# Mutating a minibinder against CmpR

The binder in this example covers a patch of mixed character on CmpR, an HTH-type transcriptional activator from Planctomycetota. The surface includes a short stretch of helix, an adjoining arginine-bearing loop, and a neighboring region where leucine lies among polar and charged side chains. All structures and binding effects described here are computed, not measured.

Target sequence: MQLRSLELFCSVAQQRSFSRAAETHAVTQSAVSQAVLHIEEVLGARLVDRSKRPLNLTDAGAVFHQGLRKILGDYRALEQEVRCLGSRLQGRVRVAAIYSVAASYMPEATAAFQQMHPDVEIRIEPATPTRVVELASSGEADFGLISYARGTRAVRSTHWQKEPMRLICAPEHPMATAGDVELNSLNKLPMIGFETSLKVRREIDQFFSHHGVRPNYQFEYDNLDSMIRAIQANQGIGILPEAAVRRETAAGSLRVVACPELSLQRPLGIIRRRSGKLSPAAREFAEMLLGKPIEPPRTASSSANSAAYAKPDAEGKLPRTASNGAAAKAKGNATSQANSNTHSKPKPKSKSVHIPR

Starting binder, a helical protein of 85 residues: SRVRITRRMLDNAQQGVPEDIRNAIRAVREGADDEDLMIVARILILSGPDPDDDSDPEVNALFRELLDALLRTGSPAARRVRRLR

Folding the sequences together gives this model.
Amino acid sequence: MQLRSLELFCSVAQQRSFSRAAETHAVTQSAVSQAVLHIEEVLGARLVDRSKRPLNLTDAGAVFHQGLRKILGDYRALEQEVRCLGSRLQGRVRVAAIYSVAASYMPEATAAFQQMHPDVEIRIEPATPTRVVELASSGEADFGLISYARGTRAVRSTHWQKEPMRLICAPEHPMATAGDVELNSLNKLPMIGFETSLKVRREIDQFFSHHGVRPNYQFEYDNLDSMIRAIQANQGIGILPEAAVRRETAAGSLRVVACPELSLQRPLGIIRRRSGKLSPAAREFAEMLLGKPIEPPRTASSSANSAAYAKPDAEGKLPRTASNGAAAKAKGNATSQANSNTHSKPKPKSKSVHIPR
Amino acid sequence: SRVRITRRMLDNAQQGVPEDIRNAIRAVREGADDEDLMIVARILILSGPDPDDDSDPEVNALFRELLDALLRTGSPAARRVRRLR
């Protein structure tokens, strides 16, 4: 079975159309159909149900497609590894990120990385938490960026950073000029909150309960943009990730209220599928975000349980220049040295090289 | 009224929020439709615990209970997760 035929099948599966797959791969629809029929003959199973519009995969087709995305992802990472042995980093890195991370951290991070590595294209896909896990586990994204990351059957996780949660108000709110505010002064003040169903809200409420604070939630929202607008309109104060309000605080439309007792942080992590390696470009981007080497993948027999979510504790700061700040824990899948050592790079880089997908 | 499985419930369940996993179990037991059951199957495939990793025993137990509840439905979604047992 030829690699080309497998790629044609994945294109048919993804686009649910033989003609669109043919266009994508600059071949005839007849060639695509013959490739799929040959695969079906070799496997002894029908993979595509042509009786539906748009066409569907059979159960066998769905299993095969899911497995092939992973296999082809690993193959592309290997090709990238070989190409990078004699040259600088190149290729495409695909990162799935939750919406808040995609909007707040990724523009600066991608710009900095692409300036350093102009032959690398970074593609950021904003998505829900579940979609981020799905993209990372299938290999469609090289890695994912998500809050409250956990190791699962499908992915391993590496701690990225903890972003500080800040008390935020409109510039006309009395607390904007109050100096250092005690946490207990928040009792019964009108607050803008996350919806009770969100994990971040549960963490905030647990923090408040531990400190004897009983907030008065006037409005609740499931997204940061609506919360920011409500706080800007002086409808209440709120607790938000610092990075999410950076533009508004710089512009003066929101104020950070100094509250030394507010130690709450939102953890962010990098997730990736449990098997395979990051490509050299993907690993270098992940290491730039972490500010340290990412652990190499272990063999399947040795790495299954080693990903006890041991991660660096970056105190909510973006690790772009920075620092490996708060805690030196690691897991997720890799030290950086897996194959960043391309033999044609005359770099004495201390952390070296892994090339996965 | 019908019990619906919302995207928010499943995103939170995926992130290991115990109350949302319990709500998903309740929804499955109370007769969620096939579309919602397929969403539950996807969450179990993506976010179910590694059987060799017990780093969060409460969440792991809840996901096992959710799997058992889905399997008892006999639905198309149950067939997708039979291998996770």

The binder's first helix lies against target Pro129, Thr130, Val133 and residues 197 to 199. Its second helix faces target Arg202, while the end of its third helix and the following loop run along target residues 150 to 153. Each variant is made from, and compared with, the working design, meaning the best one so far.

## R8V, D52N and D53Y

With R8V, D52N and D53Y together, predicted affinity stays about level. Binder Arg8, in the first helix, rests against target Leu198 and forms a salt bridge with target Asp222. Valine gives up both and touches target Ser197 instead. In the binder's loop, residue 52 makes no lasting contact before or after, while the new Tyr53 reaches target Arg274 as the binder repositions.

Either the salt bridge is worth little or the new contacts offset its loss. The starting sequence remains the working design.

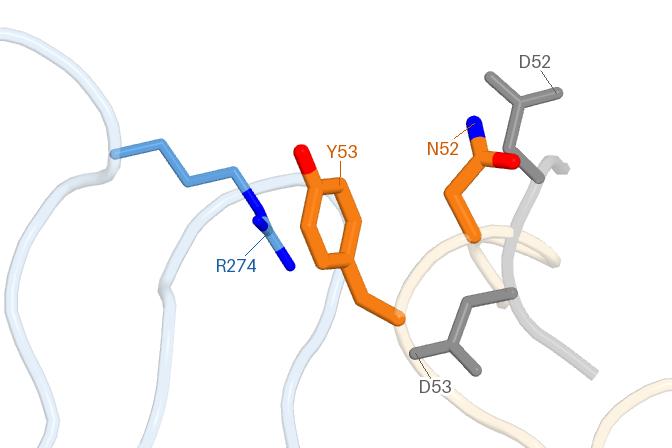
D53Y and D52N near target Arg274, with the old binder laid onto the new pose; old side chains are gray, new ones orange and target residues blue. These views use one predicted model apiece and draw its polar contacts as dashes; the discussion ignores those that don't recur across predictions.

## G48M

G48M raises predicted affinity. Binder Gly48, just past the third helix, forms a backbone-to-backbone hydrogen bond with target Arg153. Methionine keeps that bond and adds side-chain contact with the same arginine, although the binder moves and its Leu84 loses touch with that residue.

Arginine has a hydrocarbon stem beneath its charged tip, and covering it with a flexible, nonpolar side chain plausibly explains the gain. Met48 joins the working design.

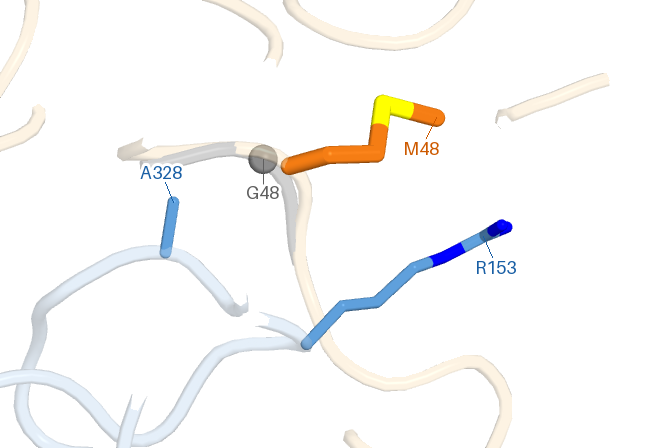
G48M beside target Arg153, with the old binder laid onto the new pose.

## R7L and E35D

Predicted affinity rises with R7L and E35D. Neither position, in the binder's first and third helices respectively, makes steady contact with the target before or after. The binder settles a little differently, bringing its Gln15 against target Lys199, but the contacts offer no clear explanation or way to divide the credit. Both mutations are carried forward.

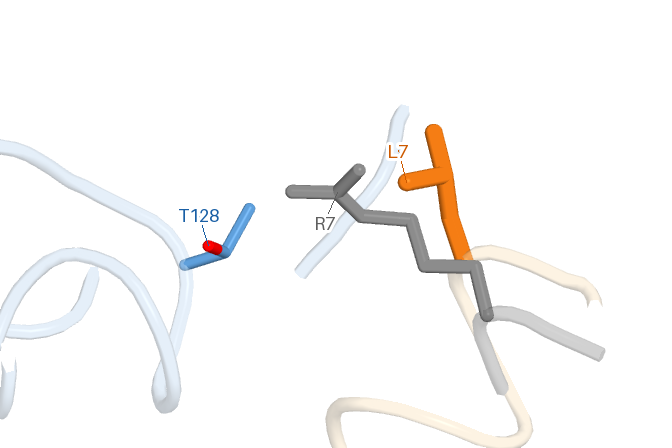
R7L, shown with target Thr128.

## Q14M, I43M and S47A

Combining Q14M, I43M and S47A produces a rise in predicted affinity. In the first helix, binder Gln14 touches target Val133 and hydrogen-bonds through its backbone to target Arg150. Met14 loses that bond but spreads across target Pro129, Thr130 and Val133. In the binder's third helix, Ala47 retains serine's backbone bond to target Arg150, and residue 43 stays clear of the target. Binder Asp11 also gains a backbone bond to target Thr130, while binder Gln15 leaves target Lys199.

Methionine suits the proline ring and methyl groups of this patch, so it may be the main contributor, though it is not tested alone. All three mutations enter the working design.

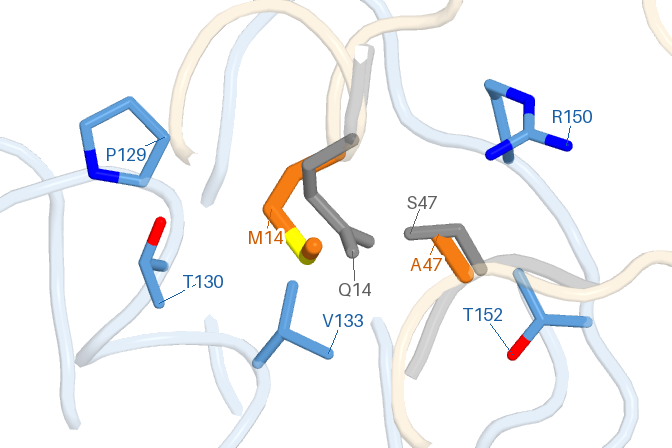
Q14M and S47A among target Pro129, Thr130, Val133, Arg150 and Thr152.

## L10D and D11L

Predicted affinity falls sharply with L10D and D11L, and the complex can no longer be modelled reliably. In the working design's first helix, Leu10 leans on target Thr130, while Asp11 touches target Pro129 and hydrogen-bonds to both the side chain and backbone of Thr130.

Aspartate is well suited to accepting hydrogen bonds near the start of a target helix, which a leucine side chain cannot do. The new charge at binder position 10 could also be responsible. Neither mutation is kept.

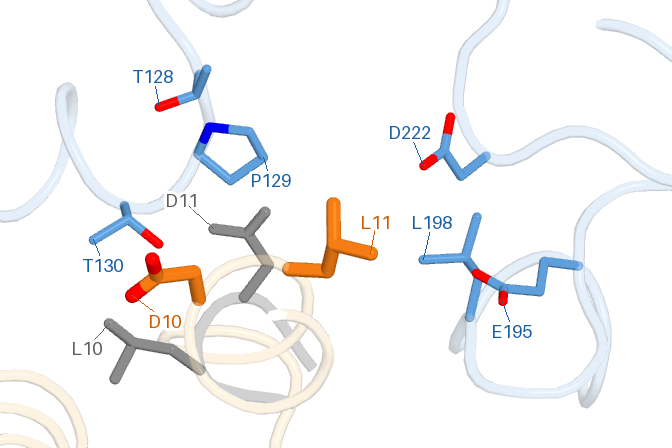
D11L and L10D, shown with target Thr128, Pro129, Thr130 and Leu198.

## N12T and V59I

The pair N12T and V59I causes a large fall in predicted affinity. Binder Asn12, in the first helix, hydrogen-bonds to the backbone of target Ser197, whereas the shorter threonine merely touches that residue. Binder residue 59, in the fourth helix, only grazes target Arg150 as either valine or isoleucine.

The binder shifts, making new contacts with target Arg150 and Lys199 but drawing its Arg8 off target Leu198. The missing asparagine bond is a likely cause, although V59I cannot be excluded. The working design is unchanged.

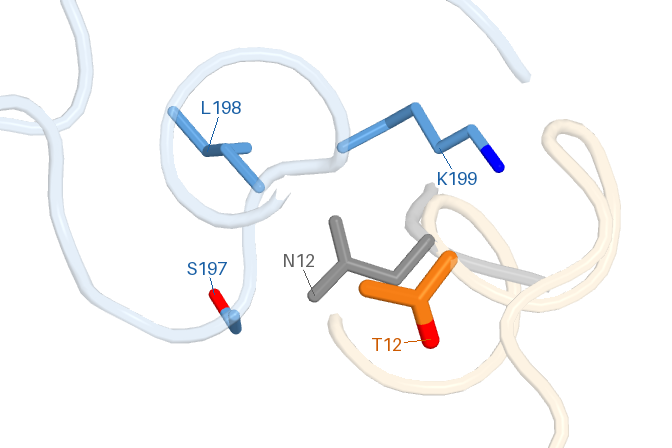
N12T beside target Ser197, Leu198 and Lys199.

## V17L and L46N

With V17L and L46N, predicted affinity drops steeply. Binder residue 17, in the loop after the first helix, touches target Lys199 and Arg202 either way. Binder Leu46, in the third helix, lies against target Val133 and Glu134, and its backbone bonds to target Thr152. Asparagine loses the Glu134 contact, keeps the others and adds a hydrogen bond to target Ser137. Binder Glu19 also loses its salt bridge to target Arg202.

A new hydrogen bond may be poor compensation for nonpolar packing, since a polar group must shed water to make it. The bulkier Leu17 may contribute too, and both mutations are discarded.

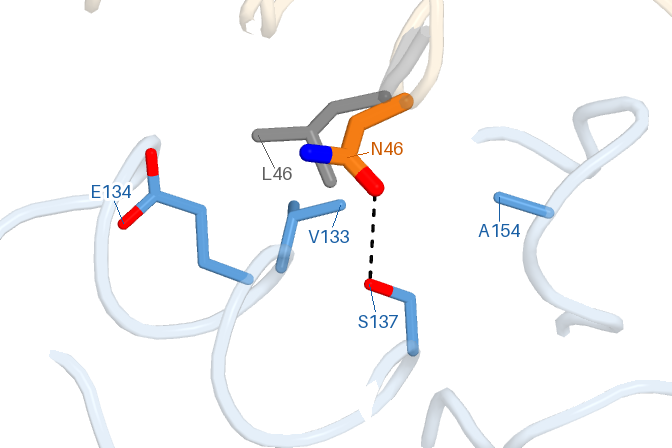
L46N among target Val133, Glu134, Ser137 and Ala154, with the old binder laid onto the new pose.

## Q15F and D36E

Q15F with D36E lifts predicted affinity. Binder Gln15, in the first helix, touches target Pro129 and Tyr148 and hydrogen-bonds to target Ser147. Phenylalanine sacrifices that hydrogen bonding but extends the contact to target Ile146 and Lys199. Binder Met14 gains a backbone bond to target Arg150, binder Val17 leaves target Lys199, and binder residue 36 remains away from the target.

The broad ring appears to suit a site lined by proline, isoleucine, tyrosine and a lysine stem, though D36E may share the credit. This variant becomes the working design.

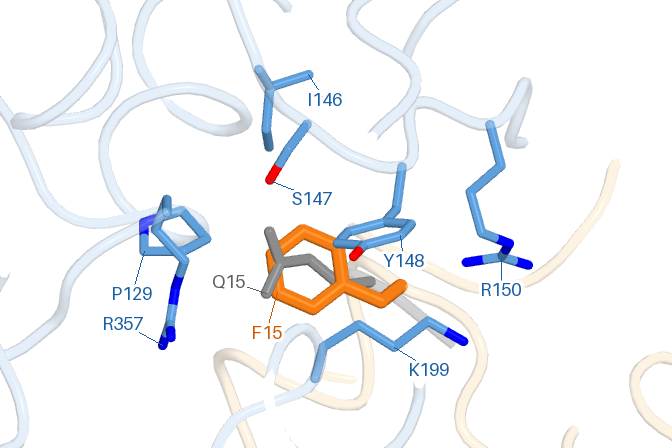
Q15F among target Pro129, Ile146, Ser147, Tyr148, Arg150 and Lys199.

## L46D, A47M and P51D

A steep fall in predicted affinity follows L46D, A47M and P51D, with no dependable placement of the binder. Beforehand, binder Leu46 covers target Val133 and Glu134, binder Ala47 bonds through its backbone to target Arg150, and the binder's loop residue Pro51 rests on target Arg153.

Aspartate at 46 would put a negative charge beside the target's glutamate, methionine might crowd the backbone bond, and removing proline could loosen the loop. These possibilities cannot be separated, and none of the mutations is retained.

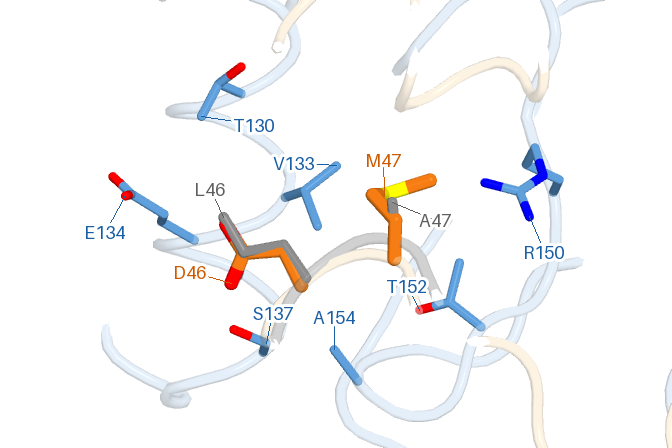
L46D and A47M near target Val133, Glu134, Arg150 and Thr152, with the variant laid onto the earlier design's pose.

## R8K and I45V

R8K and I45V leave predicted affinity essentially unchanged. Binder Arg8 now forms a salt bridge with target Glu195, hydrogen-bonds to target Ser197, and lies against Ser197 and Leu198. Lysine keeps only the salt bridge. Binder residue 45 just brushes target Ala154 in both forms, and binder Leu84 gains contact with target Arg153.

Together with the R8V variant, this suggests that position 8 is tolerant despite its extensive contacts. The working design keeps Arg8 and Ile45.

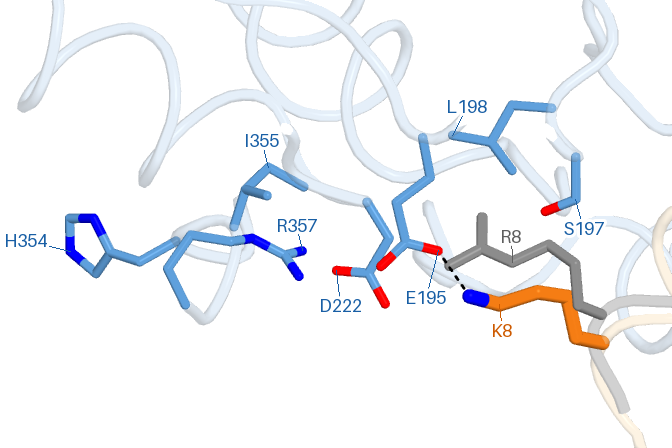
R8K near target Glu195, Ser197, Leu198 and Asp222.

## F15I

F15I lowers predicted affinity. Isoleucine still touches target Tyr148 and Lys199 but no longer reaches target Pro129 or Ile146, and binder Val17's renewed contact with Lys199 does not make up the difference. Both side chains are nonpolar, so this single mutation suggests that the ring's size and shape matter. Phe15 stays.

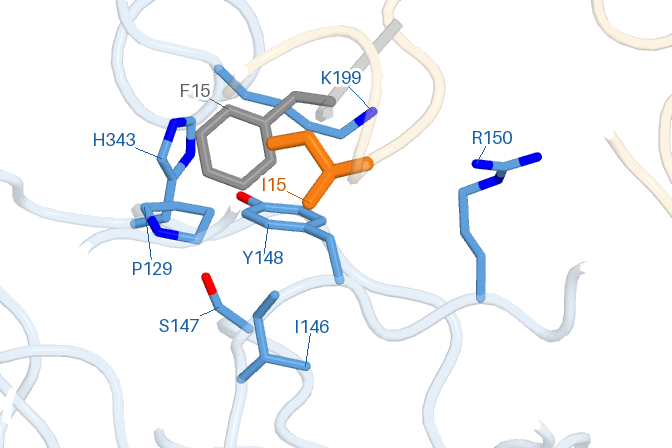
F15I among target Pro129, Ile146, Tyr148 and Lys199.

## L46H

Predicted affinity falls a long way with L46H, and the bound arrangement becomes uncertain. Binder Leu46 fits against target Val133 and Glu134, where histidine's flat, polar ring is presumably a poor substitute. This mutation alone shows the position's sensitivity, consistent with the variants carrying asparagine or aspartate there. Leucine is retained.

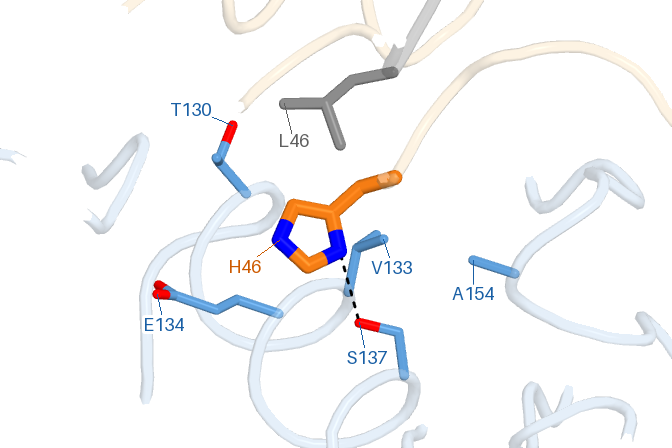
L46H near target Thr130, Val133, Glu134 and Ser137.

## D20G

D20G brings a large drop in predicted affinity. Binder Asp20, in the second helix, forms a salt bridge with target Arg202 that glycine cannot replace. The binder moves, and its first helix loses some contact with target Pro129, Ser197 and Leu198, despite new contacts with target Lys199 and Asp59.

The salt bridge may help orient the whole binder, and glycine may also weaken the helix. The working design keeps Asp20.

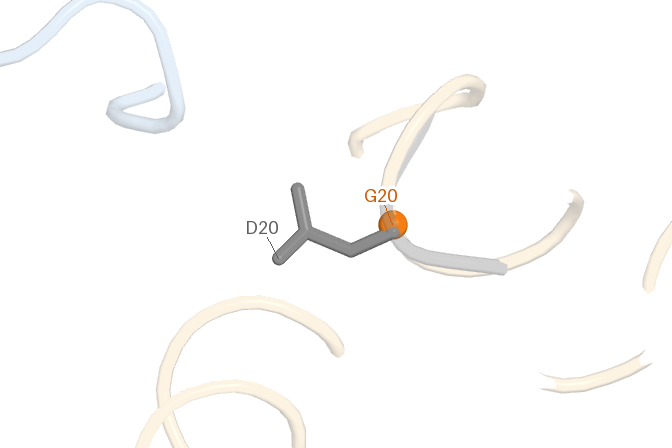
D20G, with the old binder laid onto the new pose and no target residue close enough to be drawn.

## M14N and F15E

On introducing M14N and F15E, predicted affinity falls heavily. Binder Asn14 trades methionine's packing against target Thr130 for a hydrogen bond, while still touching target Val133. Binder Glu15 hydrogen-bonds to target Ser147 and, through its backbone, to target Lys199, but loses phenylalanine's contact with target Pro129 and Ile146. Binder Arg79 also loses its salt bridge to target Asp59.

As in the L46N variant, added hydrogen bonds seem not to repay lost nonpolar contact. Neither mutation is adopted.

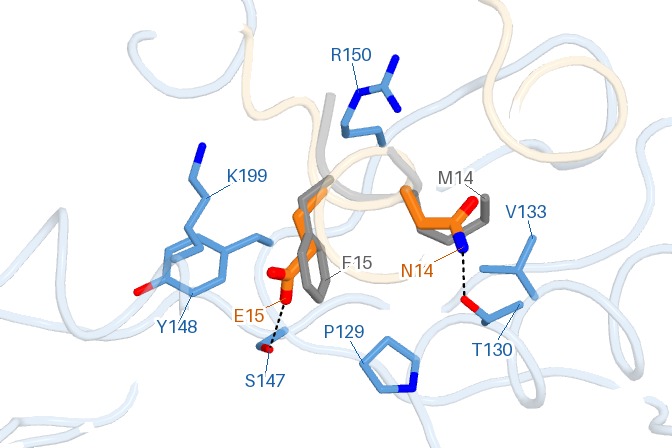
F15E and M14N among target Pro129, Thr130, Val133, Ser147, Tyr148 and Lys199.

## What the predictions favor on CmpR

The best design is the one formed by adding Q15F and D36E. It also carries R7L, Q14M, E35D, I43M, S47A and G48M, and its predicted affinity is far above that of the starting binder, with a confidently modelled interface.

Final sequence: SRVRITLRMLDNAMFGVPEDIRNAIRAVREGADDDELMIVARMLILAMPDPDDDSDPEVNALFRELLDALLRTGSPAARRVRRLR

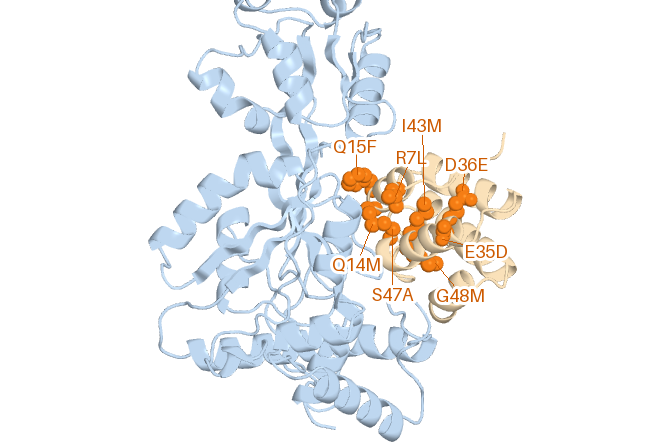
The final complex, with the target pale blue, the binder pale orange and side chains that differ from the start shown as orange spheres.

The predictions favor nonpolar side chains on the target's helix and the surfaces beside it. Single mutations support phenylalanine at binder position 15, reaching target Pro129 and Ile146; leucine at 46, against target Val133 and Glu134; and methionine at 48, along target Arg153. Methionine at 14 and leucine at 10 fit this pattern, on evidence from combined mutations.

Around this packing, the predictions favor well-placed polar anchors. Binder Asp20, paired with target Arg202, has the clearest support. Binder Asp11 at target Thr130 and Asn12 at the backbone of target Ser197 are probably worth preserving too, while position 8 appears more forgiving. The changes to avoid are shrinking the ring at 15, removing the anchors, and making positions 14, 15 or 46 polar, even when doing so offers a new hydrogen bond.